# Editing a minibinder against a bacterial zinc ribbon protein

The starting design is a 65-residue, two-helix minibinder aimed at a bacterial zinc ribbon domain-containing protein. All structures and outcomes here come from computation, not measurement.

Target: MLRNVLLVGLLSLGVPTGTDAKEVRATIIDRDGNRFEVRDLKLEGQKVLFLMRGDERLKLRFREIRKIDFIGGRSEEEMPVRIKLRDGRLLVGTVYVGGGLVGYVRGARLVSFTGHTDLGKFTIPLRDVREVFFYGGVLLRRCPKCGHIFEQKDYKFCPYDGTKLELVEVDTTKIDTVRQEEAKPDTGRR

Starting design: SMARFLAVTRLRGRQIQDAIDLYESGAISERHARLAIELTLLLYLNALEEIERDDEEERRRRGER

Predicted complex (target, then binder):
Amino acid sequence: MLRNVLLVGLLSLGVPTGTDAKEVRATIIDRDGNRFEVRDLKLEGQKVLFLMRGDERLKLRFREIRKIDFIGGRSEEEMPVRIKLRDGRLLVGTVYVGGGLVGYVRGARLVSFTGHTDLGKFTIPLRDVREVFFYGGVLLRRCPKCGHIFEQKDYKFCPYDGTKLELVEVDTTKIDTVRQEEAKPDTGRR
Amino acid sequence: SMARFLAVTRLRGRQIQDAIDLYESGAISERHARLAIELTLLLYLNALEEIERDDEEERRRRGER
Repeated sequence: MLRNVLLVGLLSLGVPTGTDAKEVRATIIDRDGNRFEVRDLKLEGQKVLFLMRGDERLKLRFREIRKIDFIGGRSEEEMPVRIKLRDGRLLVGTVYVGGGLVGYVRGARLVSFTGHTDLGKFTIPLRDVREVFFYGGVLLRRCPKCGHIFEQKDYKFCPYDGTKLELVEVDTTKIDTVRQEEAKPDTGRR
Repeated sequence: SMARFLAVTRLRGRQIQDAIDLYESGAISERHARLAIELTLLLYLNALEEIERDDEEERRRRGER
């Protein structure tokens, strides 16, 4: 009960400030250019994506991802993707997309995003997706004394005052990250 | 909890069986089946980690540890 009181934070057992118990919201653009605003987004019932890079399998949590670009063709079993993380890193690799199978005909479910739109339940196979943009902030480090926010992951203490940094979720629309503003949503008068 | 564990185990078991059936029927290639099964196993392991984390957090909230 009292574990959320900031005044007790110095004596706390290092209560995590992470916040990703909540639903994931995203914009999905399919390969025909249709746009979907999706709530409670999941991939195969989970909020993680497995990226394949040679022998590596990287587990990426949705809260770490800003955007996924699906850059391969629809018939790929393993589709090339470009992933921009919320911390600015760019990853390239592949994801499994089911190899072009029609899952219901063969009894196997295709790897799909699921969620909800204003029209109800939403499902889209990964092979039909062009882009996913994840809403929400990133986990950055903030000095509780001076308020500066640092994108460097290896910073443990504020370089200005030595105060221990804490993790916070920050709205990336103000930090110049990959976002729908780059697609000119409010300047589309041209 | 045991209910979540059984549910995820049944789901991923069905997915593995579906991939095997599709391969054996000739509907998908060996490479396709291997990738599908590999992804299913990765999803299963992640679900088990999430269940354990949630169970541990629930015990902490009850004051059990």

The binder's second helix lies across the target's strands. Its H32, L35, A36, L39, L42 and L43 cover a patch around target F50 and Y96, while its R31, E38 and E49 pair with target E77/E78, R57 and K59, respectively.

## V8E and A27R

Binder V8, in the first helix, and A27, in the connecting loop, make no lasting target contact. Is this variant a weaker or stronger predicted partner?

Result: Stronger, it appears, and both edits stay. The binder shifts, its E8 brushing target Q46 and its L35 reaching target M52, while R27 stays free. Neither edit can be credited alone.

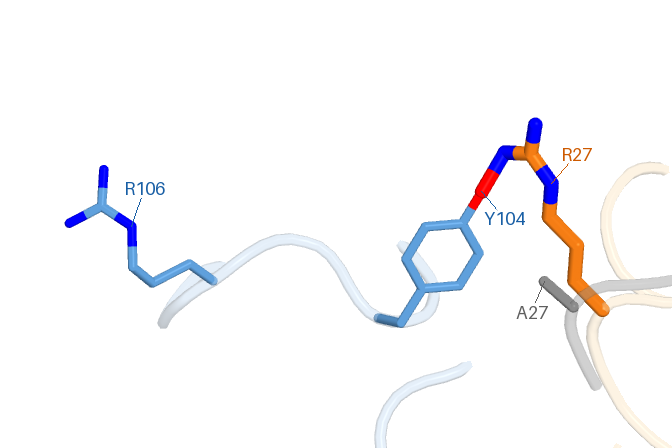
A27R near target Y104 and R106, with the old side chain gray, the new orange and target residues blue. The close-ups each come from a single predicted structure, whose polar contacts are dashed; only those that persist from model to model count as bonds in the text.

## Q15L

First-helix Q15 rests against target L101. How does leucine affect the modelled bound state?

Result: It is about as stable, and the edit is dropped. L15 only grazes target R109, suggesting that the glutamine's contact is dispensable.

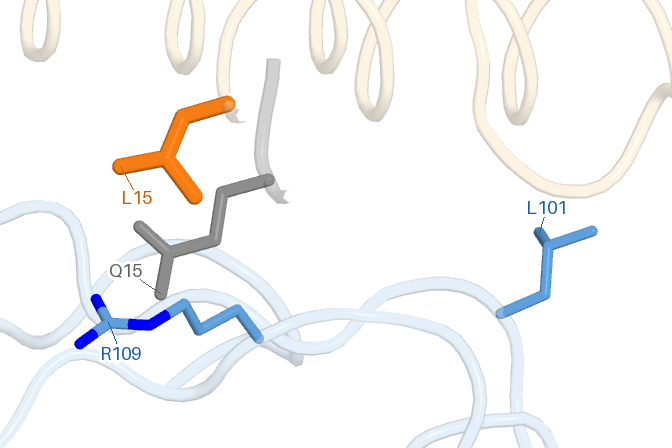
Q15L with target L101 and R109.

## R12G

First-helix R12 lightly touches target E44 and Q46. True or false: glycine would favor predicted binding?

Result: False; it strongly disfavors it and is dropped. No reliable pose emerges. Glycine may both loosen the helix and remove a useful positive charge near target E44.

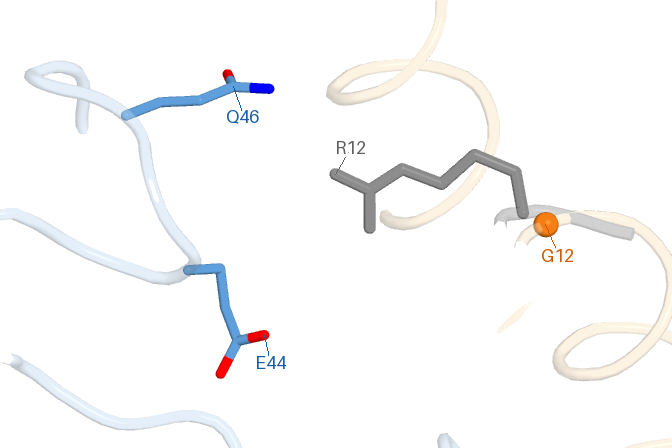
R12G overlaid on the earlier pose, with target E44 and Q46.

## R27K and L43T

Loop residue R27 is free. Second-helix L43 nestles against target E44, Q46 and F50, its backbone hydrogen-bonding to Q46. Is the effect on predicted affinity positive, negative or null?

Result: Strongly negative, so neither stays. The binder cannot be placed with confidence. The likelier cause, though not isolated, is threonine, which offers less hydrophobic surface and suits helices poorly.

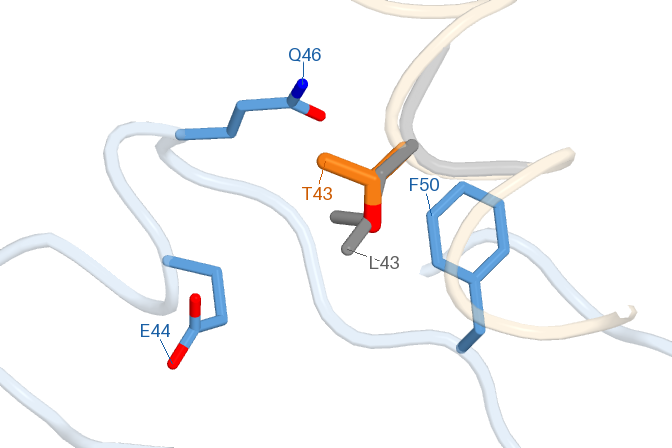
L43T overlaid on the earlier pose, with target E44, Q46 and F50.

## R14Y, E38G and E49D

First-helix R14 has no steady partner; second-helix E38 and E49 form salt bridges with target R57 and K59. Are these edits predicted to be beneficial, detrimental or neutral?

Result: Detrimental, and they are discarded. Both bridges vanish, while Y14 merely skims target G103. Glycine has no charge and aspartate has less reach, which plausibly explains the loss.

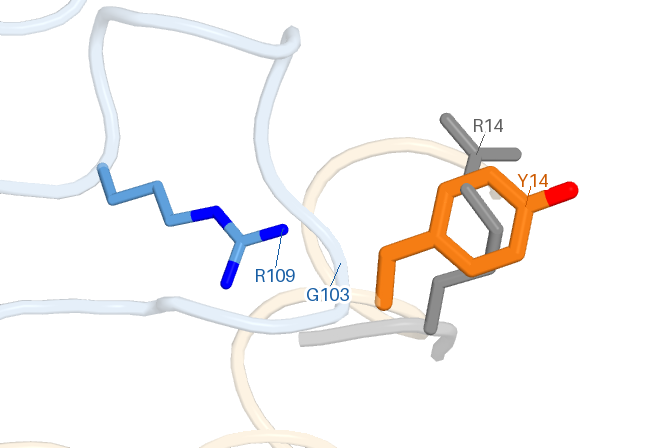
R14Y with target G103 and R109.

## R12N

Binder R12, at the edge of target E44 and Q46, becomes asparagine. Is predicted binding worse than for the best design so far?

Result: Yes, far worse, with no dependable pose, so arginine stays. A short polar side chain apparently cannot replace its length or charge.

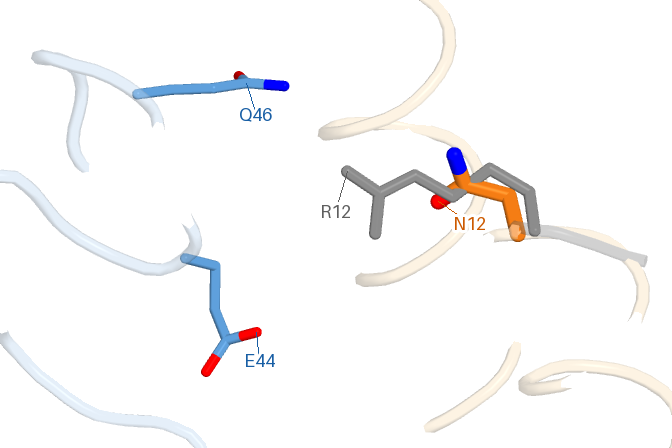
R12N overlaid on the earlier pose, with target E44 and Q46.

## D18E and R27E

First-helix D18 leans on target V102, while loop residue R27 lacks a partner. Does this variant make a weaker or stronger predicted partner?

Result: Apparently neither, and it is set aside. E18 brushes target G100, V102 and G103. E27 remains unengaged, which may explain why reversing its charge is tolerated.

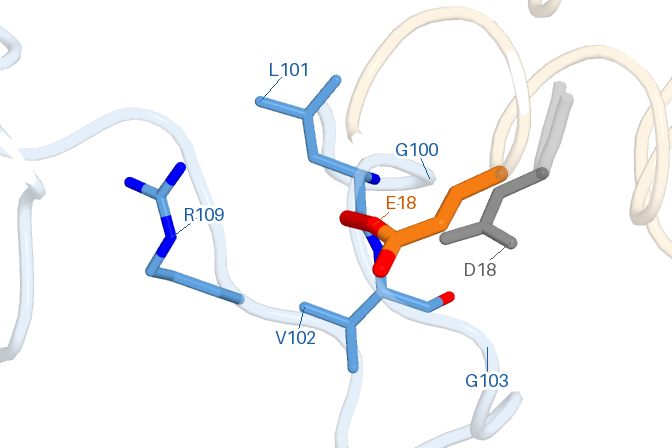
D18E beside the target stretch from G100 to G103, and R109.

## Q15D and A19T

In the first helix, Q15 contacts target L101 and A19 makes no steady contact. What happens to the modelled bound state?

Result: It is destabilised, and both edits are dropped. D15 gains a salt bridge with target R106, but T19 finds no partner and binder L35 loses target M52. Both new residues are poorer helix formers, perhaps outweighing the bridge.

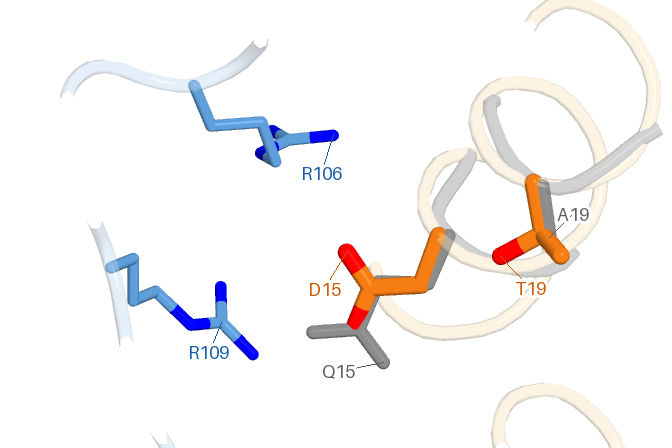
Q15D and A19T near target R106 and R109, with the old binder overlaid on the new pose.

## E57R

The binder's E57, late in the second helix, has no regular target contact. True or false: arginine would favor predicted binding?

Result: False; binding looks unaffected, and glutamate stays. The pose shifts but the arginine also finds no partner, so charge here seems unimportant.

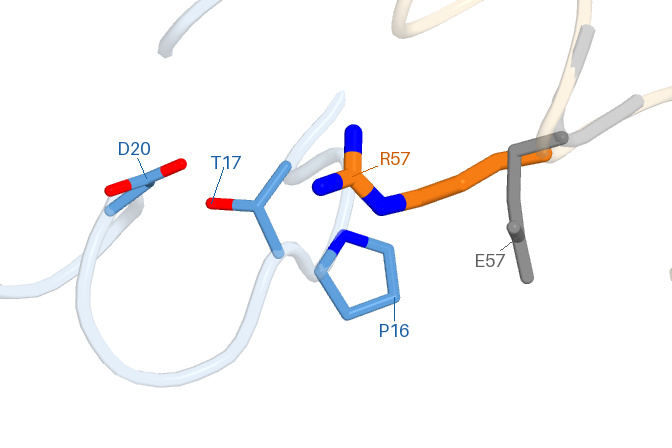
E57R near target P16, T17 and D20, with the old binder overlaid on the new pose.

## E8H, A19Q and E38D

Binder E8 grazes target Q46, binder A19 is free, and binder E38 lies along target R57 in a salt bridge. Which way does predicted affinity move?

Result: Sharply down, so none is kept. H8 loses contact, Q19 skims target R109, and binder L35 leaves target M52. D38 keeps the bridge without the packing, so glutamate's length may matter, though the edits cannot be separated.

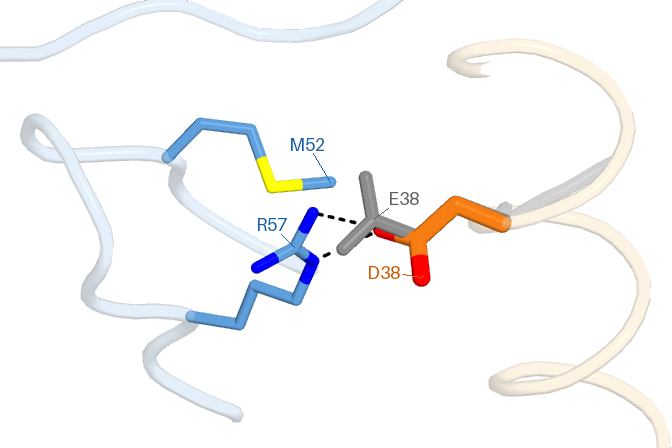
E38D with target M52 and R57, with the old binder overlaid on the new pose.

## Q15R, D18E and E52R

Binder Q15 and D18 sit against target L101 and V102; second-helix E52 is free. Which label fits the prediction: beneficial, detrimental or neutral?

Result: Beneficial, and all three carry forward. The binder shifts, bringing its L35 against target E77. R15 lies against target R109 despite their like charges, while E18 and R52 have no steady partners. Arginines can stack, but these contacts do not clearly explain the gain.

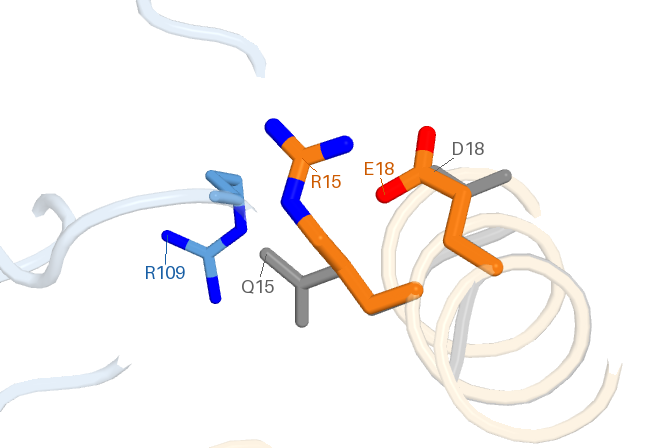
Q15R and D18E near target R109, with the old binder overlaid on the new pose.

## L22M

First-helix L22 has no lasting target contact in the current pose. Is methionine expected to bind worse?

Result: Yes, worse, so leucine stays. M22 settles against target G107 and A108 as the binder shifts. The added contact does not account for the decline.

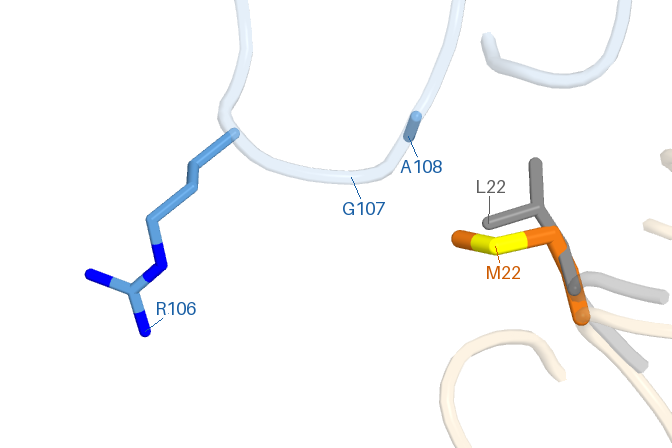
L22M with target R106, G107 and A108.

## R12Q

Binder R12 still just reaches target E44 and Q46. Does glutamine make a weaker or stronger predicted partner?

Result: Weaker, it appears, and it is dropped. Q12 holds no steady contact. Glycine, asparagine and glutamine all lack arginine's reach and charge, suggesting that these matter despite the faint contacts.

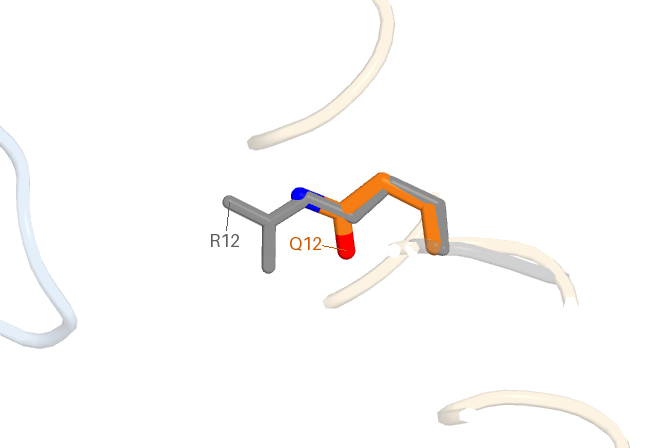
R12Q, with the old binder overlaid on the new pose and no target residue close enough to draw.

## L39I and L42F

In the second helix, L39 contacts target F50 and Y96, and L42 contacts target F50 and R57. How does the modelled bound state respond?

Result: It is essentially unaltered, and neither edit stays. I39 retains only target Y96, F42 keeps its predecessor's partners, and binder L35 loses target E77. The patch seems to tolerate different hydrophobic shapes.

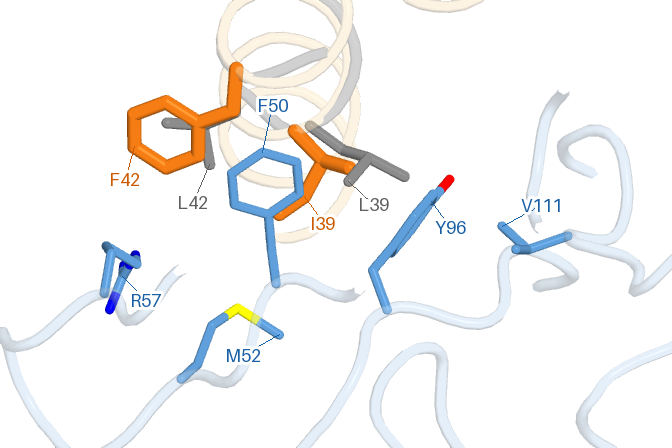
L39I and L42F with target F50, M52, R57, Y96 and V111.

## L39Y

Binder L39 sits against target F50 and Y96. True or false: tyrosine would favor predicted binding?

Result: True, and it is kept. Y39 gives up target F50 but spans target E44, Y96 and V111. Elsewhere, binder R27 meets target V105 and binder L35 leaves target E78. The larger ring, with its polar tip, probably fills this partly polar site better.

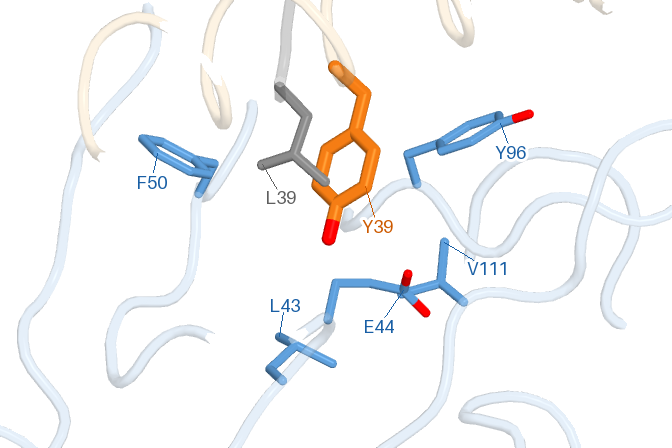
L39Y with target L43, E44, F50, Y96 and V111.

## R53H, E57R and R60K

Near the binder's tail, R53 sits close to the like-charged target R61, E57 brushes target P16 and T17, and R60 is free. Is the expected effect on affinity positive, negative or null?

Result: Null, and the edits are dropped. Binder H53 and R57 graze target T19 and T17, respectively, K60 stays free, and binder R27 loses target V105. Easing the apparent repulsion brings no net gain, perhaps because it is peripheral.

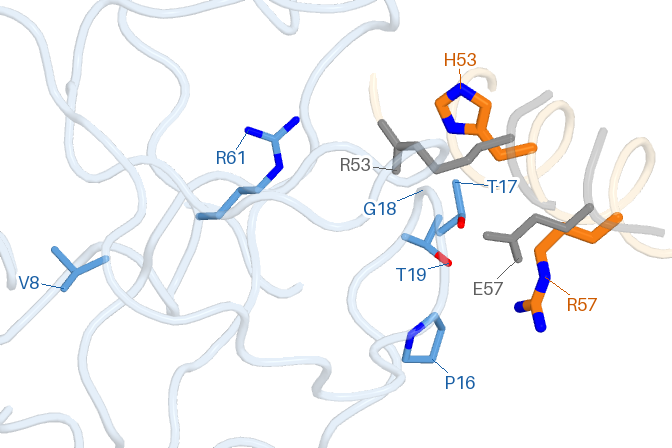
E57R and R53H near target P16, T17, T19 and R61.

## The final design

The best design carries V8E, Q15R, D18E, A27R, L39Y and E52R. It is predicted to bind far better than the start, with a confidently modelled interface.

Final sequence: SMARFLAETRLRGRRIQEAIDLYESGRISERHARLAIEYTLLLYLNALEEIRRDDEEERRRRGER

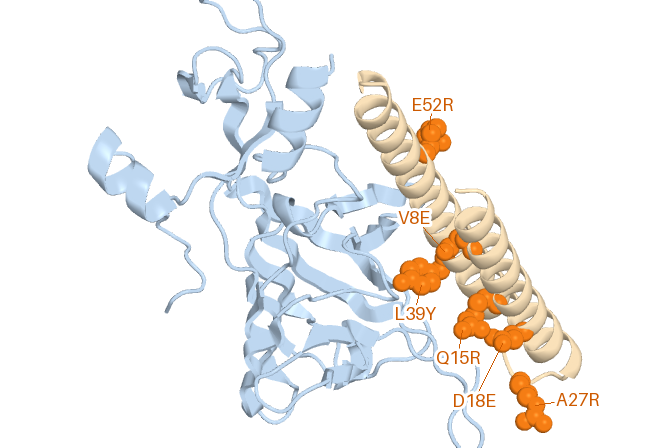
The final complex, with the target pale blue, the binder pale orange and the changed side chains as orange spheres.

## What this target wants

The predictions favor a hydrophobic second-helix face over target F50, M52 and Y96: binder L35, A36, L42 and L43, with tyrosine at 39, the only gain traced to a single edit. Around it, the models place binder H32 and N46 in hydrogen bonds with target Y96 and Q46/K59, and binder R31 against target E77 and E78. They also appear to prefer long acidic side chains at binder 38 and 49, facing target R57 and K59.

On the first helix, the predictions favor arginine at 12 and leucine over methionine at 22. They discourage short, neutral replacements at 12 and, less certainly, threonine at 43 or shortening those glutamates. Charge changes at the binder's tail offer little predicted benefit.